# A minibinder on the helical face of an archaeal methyltransferase

The surface this binder covered centered on a helix rich in methionine and leucine, edged with lysines and arginines. A tyrosine-bearing helix lay to one side, and a loop carrying tyrosine and histidine to the other. The target was protein-L-isoaspartate(D-aspartate) O-methyltransferase from a Methanomassiliicoccales archaeon, possibly just one domain of it.

Target sequence: MDKPMGKLSFKMMAAMLRLFKRGPFMRQRLEFAGIREGHVVLDFGSGPGYFAALAAEIVGPHGKVYAADIQPLVTYYIERLKENRCLENLEAIVTDCDTSLPDESVDVVLLFDIIHMLEDPYRIISEMRRVLKNDGTLCMDVYHMDEGRAIRIIESVGFSKDGQLENTINFVKNIE

The starting design was a three-helix minibinder of 77 residues: PPGLTREERRERFDELLDDAGPLFLDFVEERIRRHGIDSPDDLDDDFDEFAMDFLAHLRENASEDFIAELADFMRRI

Structure prediction before any mutation:
């Protein structure tokens, strides 16, 4: 079972990201993940939703972005981003794992700086695999745990590493 | 900072977050007291103001070097 970030910790991180996070590095990571116009993207562990909002700008009005987080505050932060940036294609999901999205419906899954926080990463990665299209990409970054361990976790659930840019690693589904 | 390995940078960032936590809690306590807030949920109704007030708190209670280092790490993640 994944534990939610406390409300105050969530607010601290949201404030620090608002104050210090820079858009060019975020966009480079999303482009490396292969996000394109018209795509459906799931940002799992979105936090206050800054990557999700930028992804929503990239995929455009014919695409869709889901910002999933266990913290219910994600709904409030996503609605603010939708209004401030005029993004109709961005939606929050409050969940600890089950996205309720259809099988093979997502082009890109983002797993940014979250894998170290998961009590049962295999359960989460299995849900990501379920919703990801067979030709889709799972894109992870890792800052707070050993990168090799994180790669082994992903690969044990039927993925193969497909490329890497700095701390950002792409995976594709193993198809038997 | 230059000359650090990836693992040393990760450890330094964790230290910065550990130091930032108490500063944020002090900021929250002052904000609750100053504005008569009944619930932590109401702390950031005006989010831009909330964020800028936290930055001001950091500038009053932490070194510029700490703030610069924290900013550098936040930009990279």
């Amino acid at each position: 079972m994944d534990k939610p970030m406390g409300k105050l910790s969530f607010k601290m991180m949201a404030a620090m990201l608002r104050l210090f996070k820079r858009g060019p590095f975020m966009r480079q990571r999303l482009e490396f993940a292969g996000i394109r116009e018209g795509h459906v993207v799931l940002d799992f562990g979105s936090g206050p939703g800054y990557f999700a909002a930028l992804a929503a700008e990239i995929v455009g009005p014919h695409g869709k972005v889901y910002a999933a987080d266990i913290q219910p505050l994600v709904t409030y932060y996503i609605e603010r981003l939708k209004e401030n940036r005029c993004l109709e294609n961005l939606e929050a999901i409050v969940t600890d794992c089950d996205t309720s999205l259809p099988d093979e419906s997502v082009d890109v899954v983002l797993l940014f700086d979250i894998i170290h926080m998961l009590e049962d990463p295999y359960r989460i990665i299995s849900e990501m695999r379920r919703v990801l299209k067979n030709d889709g990409t799972l894109c992870m970054d890792v800052y707070h745990m050993d990168e090799g361990r994180a790669i082994r976790i992903i690969e044990s659930v039927g993925f193969s590493k497909d490329g890497q840019l700095e701390n950002t690693i792409n995976f594709v589904k193993n198809i038997e | 900072p230059p000359g650090l390995t990836r693992e040393e940078r990760r450890e330094r960032f964790d230290e910065l977050l550990d130091d930032a936590g108490p500063l944020f809690l002090d900021f929250v306590e002052e904000r609750i007291r100053r504005h008569g807030i009944d619930s932590p949920d109401d702390l950031d109704d005006d989010f831009d103001e909330f964020a800028m007030d936290f930055l001001a708190h950091l500038r009053e209670n932490a070194s510029e070097d700490f703030i610069a280092e924290l900013a550098d790490f936040m930009r990279r993640i």

Every structure and binding change described here was predicted by computation, and none was observed in an experiment. Each candidate carried one or more swaps in the binder and was compared with the working design, the best one up to that point.

## The acidic loop and the hydrophobic face

The D44→Q variant's affinity probably sank far below the starting design's. In the loop after binder helix 1, D44 had formed a salt bridge with target K11 and hydrogen bonds with Y76 and Y77. Glutamine is longer and uncharged, so losing the salt bridge is a plausible cause, though the variant could not be placed reliably on the target.

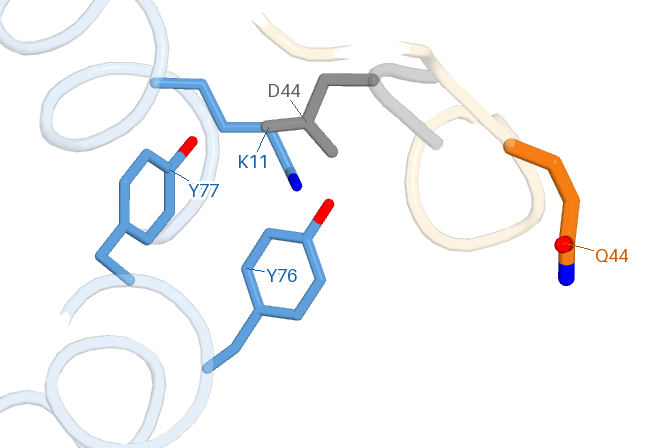
D44→Q, overlaid on the earlier pose near target K11, Y76 and Y77, with the old side chain gray, the new one orange and target residues blue. These views use one predicted model apiece and draw its polar contacts as dashes; the description keeps to bonds found in a majority of the models.

Modeling suggested that, upon L55→A and I67→T, the binder lost much of its affinity. L55, in helix 2, had rested against target L19, while I67, in helix 3, had no consistent partner on the target. No dependable complex emerged. Trimming these hydrophobic residues may have weakened the interface, the binder's own core, or both.

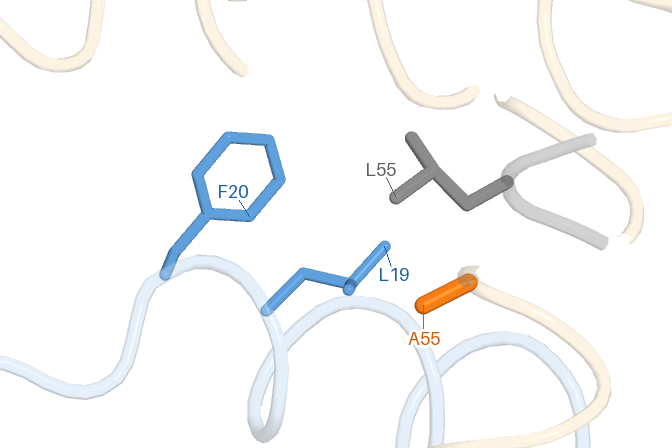
L55→A beside target L19 and F20.

The predicted interaction suffered badly with D14→E, F24→T and D41→A. Binder D14 had hydrogen-bonded to target H144, F24 had lain across L8, K11 and M12, and D41 had paired with K7. An aromatic ring and a salt bridge went at once, and the binding mode became uncertain, so no single swap could be blamed.

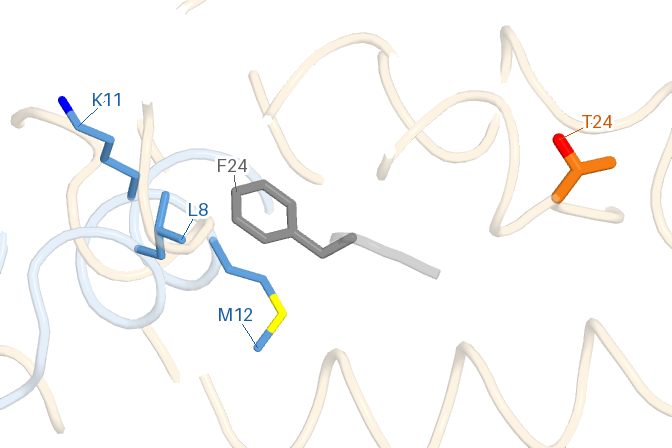
F24→T, overlaid on the earlier pose by target L8, K11 and M12.

For the A71→S variant, the computed strength of binding shrank. This helix 3 position touched target F20 both before and after. A hydroxyl probably suits that aromatic surface less well than a plain methyl group, and serine is also a poorer helix former. The starting design remained the working design.

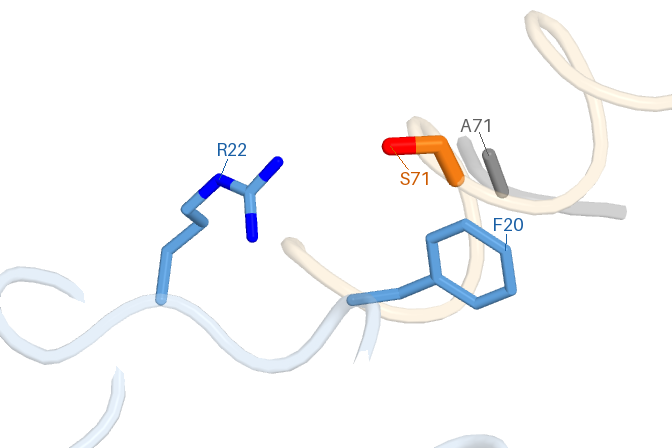
A71→S near target F20 and R22.

## Helix 1 and the loop around target H144

The predicted effect of R6→P was favorable, and this candidate became the working design. Binder R6 had made a salt bridge with target E147 and a hydrogen bond with N167. Proline instead sat against H144, M145 and D146. Binder R9 gained a hydrogen bond to the target's Y143 backbone and binder L17 reached M13, while D14 let go of H144. Proline is well suited to the start of a helix, and it may have helped this one settle differently against the target.

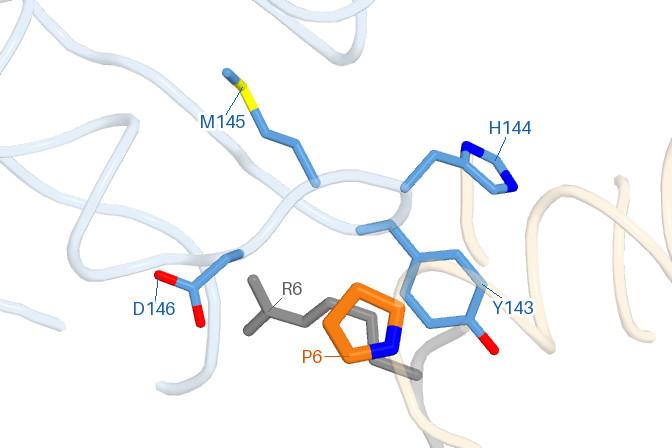
R6→P along target Y143, H144, M145 and D146, with the old binder overlaid on the new pose.

With R10→G and M52→Q, the modeled interaction was reinforced, and both swaps were carried forward. Binder R10 had leaned on target H116 and H144, whereas glycine only grazed H144, which binder F13 now contacted. Position 52 brushed target L19 in either form. Removing the long arginine may have made room around H144, but the swaps were not tested separately.

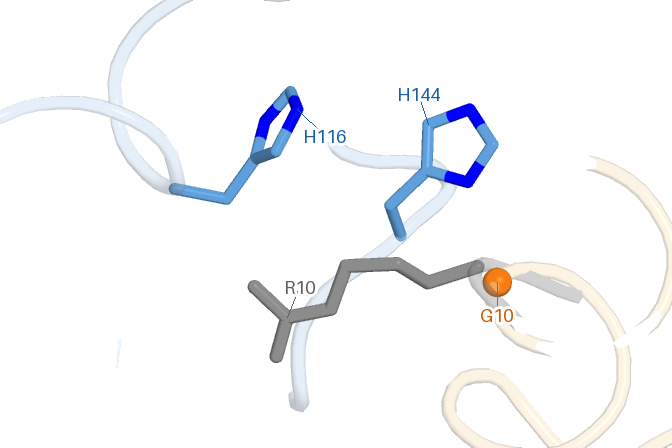
R10→G near target H116 and H144.

## Helix 3 and the flanks of the interface

The affinity of the variant with P40→E and R76→H probably fell below the working design's. Binder E40 made fuller contact with target L8 than proline had. At the end of helix 3, H76 kept arginine's contact with target Y143 and added a backbone hydrogen bond to R29. These contacts did not explain the decline.

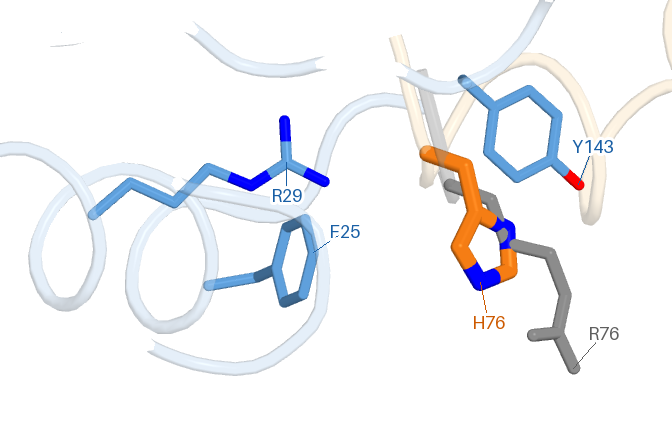
R76→H among target F25, R29 and Y143.

Modeling suggested that the binder gained affinity upon G21→F, F73→H and R75→Q, and all three entered the working design. In helix 1, glycine had scarcely reached target M12, but phenylalanine covered L8, S9 and M12. Binder H73 kept a ring against target Y143 and added a hydrogen bond to it. Binder Q75 stayed beside target R22, without arginine's positive charge, and made a backbone hydrogen bond to K21. Added burial, a new polar bond and reduced repulsion could each have contributed.

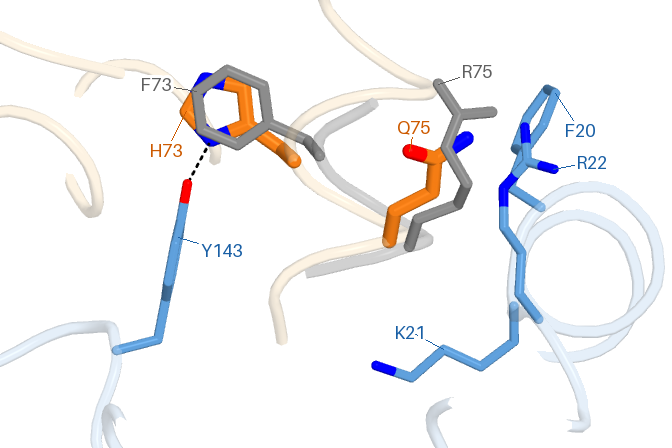
R75→Q and F73→H with target F20, K21, R22 and Y143.

With R9→Y, F24→G and L43→Q, the predicted interaction suffered severely, leaving no trustworthy arrangement of the two proteins. Binder R9 had bonded to the target's Y143 backbone, F24 had covered L8, K11 and M12, and L43 had only skimmed L8. This was another steep drop involving F24, suggesting that its ring mattered, although it was never changed alone.

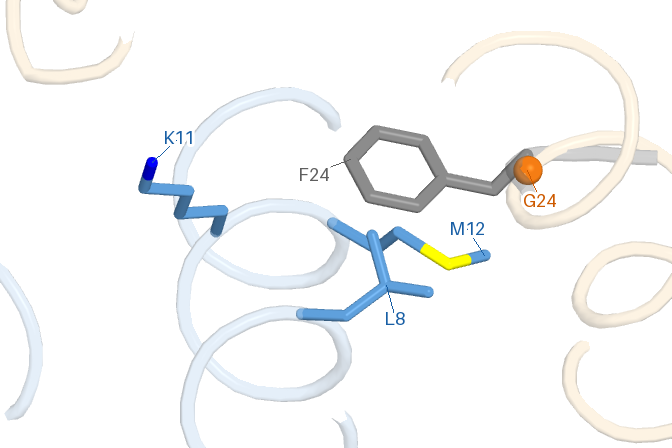
F24→G next to target L8, K11 and M12.

For the I77→V variant, the expected strength of binding persisted, and the working design stayed as it was. The binder's terminal residue kept its backbone hydrogen bonds to target K21 and R29 and its contacts with D113 and Y143. Isoleucine's extra carbon apparently added little.

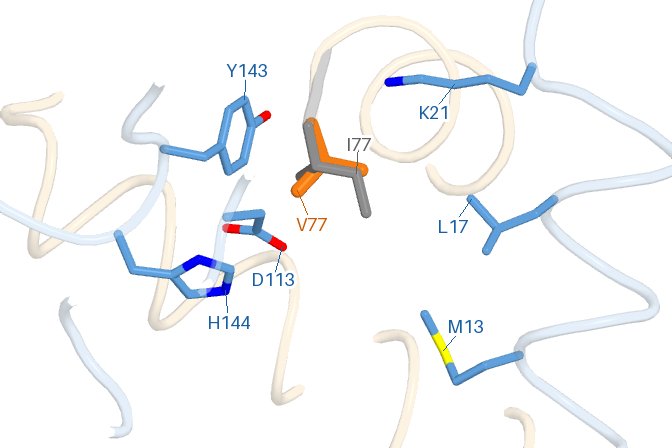
I77→V surrounded by target M13, L17, K21, D113, Y143 and H144.

The computed effect of A71→G, D72→E and R76→H was detrimental. Binder G71 largely lost touch with target F20, E72 newly grazed Y143, and H76 lacked the backbone bond to R29 that R76 now made. Binder H73 also lost its hydrogen bond to target Y143. The result fitted a preference for alanine at 71, without isolating it.

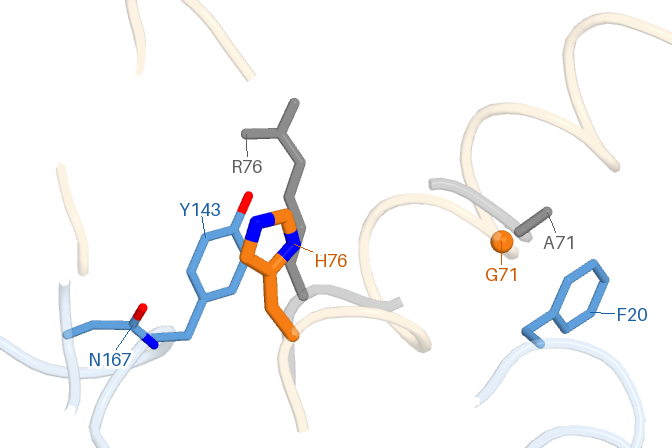
R76→H and A71→G with target F20, Y143 and N167.

## Helix 2 and the polar rim

With D45→V, A51→Y and L70→I, the predicted interaction was sharply undermined. Binder D45 had hydrogen-bonded to target Y76 and, through backbone, to R80. Binder A51 had nestled among target A15, R18 and L19, and L70 had met M16. Tyrosine may have been too bulky for alanine's spot, but with three swaps and no reliable structure, that remained an inference.

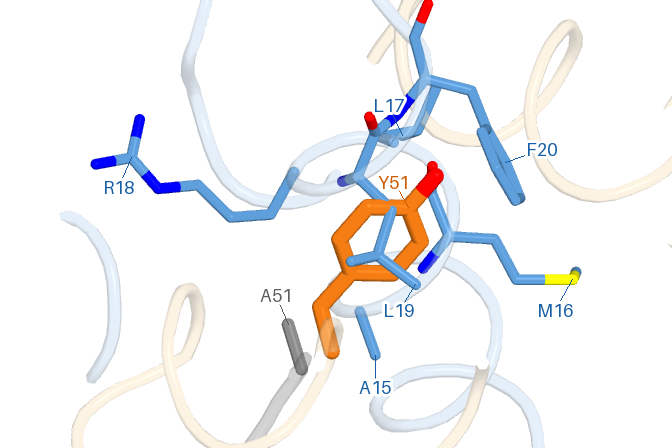
A51→Y, overlaid on the earlier pose against target residues A15 through F20.

The affinity of the variant with E7→D and F47→S probably stayed level, and neither swap was kept. Binder D7 retained a hydrogen bond to the target's D146 backbone and traded contact with M145 for a salt bridge to R149. Binder S47 gave up the ring's contacts with target Y77 and R80, while D45 took over D44's salt bridge to K11. Gains and losses may have canceled.

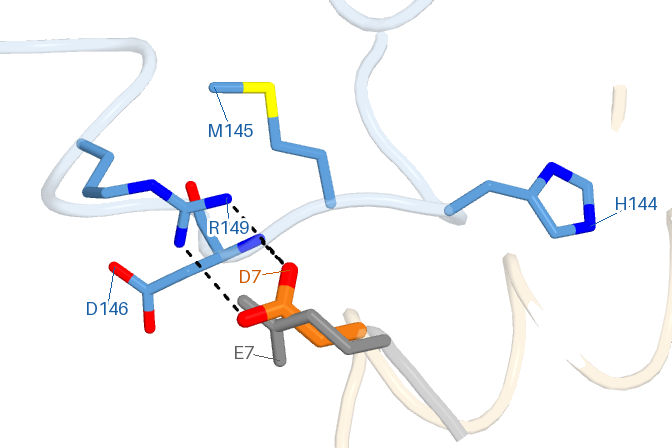
E7→D near target H144, M145, D146 and R149.

Modeling suggested that the binder lost affinity upon A51→Q. Glutamine met the same target residues as alanine had: A15, R18 and L19. Like tyrosine, it is much larger, so crowding against the target helix would fit both results.

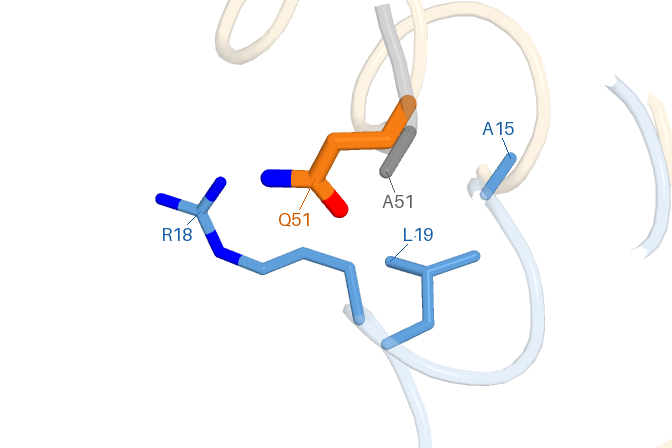
A51→Q facing target A15, R18 and L19.

With E7→D, P40→E and R76→H, the predicted interaction was essentially unaffected, so the working design stood. Binder D7 again paired with target R149 and E40 met L8, while H76 stayed on Y143 but lost the backbone bond to R29. The latter two swaps had earlier lowered predicted affinity. D7 may have compensated, though the working design had also changed since then.

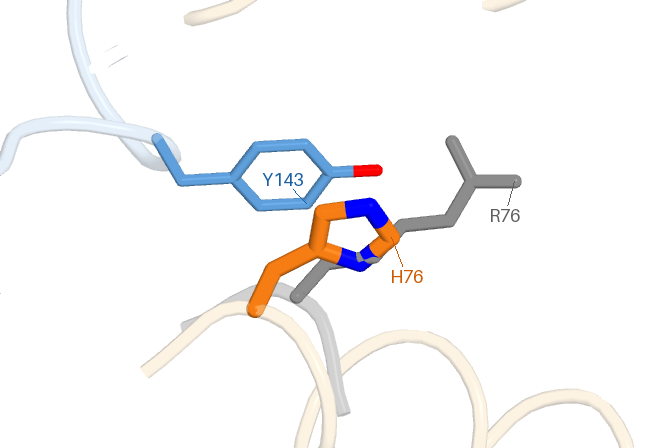
R76→H beside target Y143.

## What this target wants

The best design combined R6→P, R10→G, G21→F, M52→Q, F73→H and R75→Q. Its predicted binding was far stronger than the starting design's, and its interface was modeled with confidence.

Final sequence: PPGLTPEERGERFDELLDDAFPLFLDFVEERIRRHGIDSPDDLDDDFDEFAQDFLAHLRENASEDFIAELADHMQRI

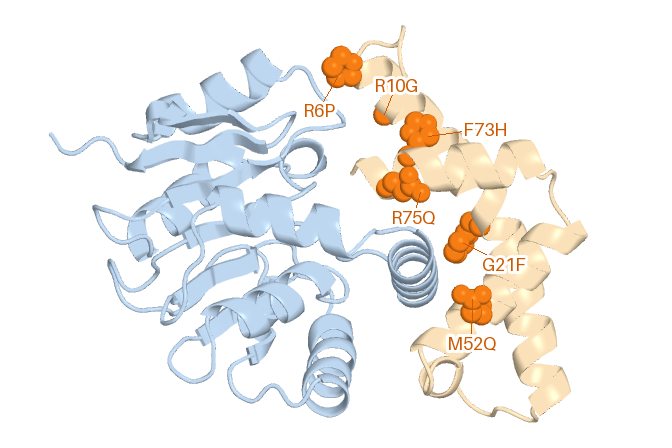
The whole final complex, with the target pale blue, the binder pale orange and side chains that differ from the start as orange spheres.

The predictions favored a hydrophobic cover over the target helix from L8 to F20. Binder F21 and F24 supplied rings at the L8 and M12 end, with L17, L55, L70 and M74 covering the rest. Small, nonpolar alanines were preferred at binder 51 and 71, where the helices came close.

Around that patch, the models favored acids facing the target's basic residues: binder D44 at K11, the only one tested alone, with D41 at K7 and D48 at R18. Proline at binder 6 suited the loop around target M145, and R9 and H73 offered hydrogen bonds to target Y143. Glycine at binder 10 and neutral glutamine at 75 belonged to favorable combinations, while 77 accepted either isoleucine or valine.

The predictions argued against replacing binder D44 with glutamine, enlarging A51 or making A71 polar. With less certainty, because other swaps came along, they also discouraged shrinking F24 or L55.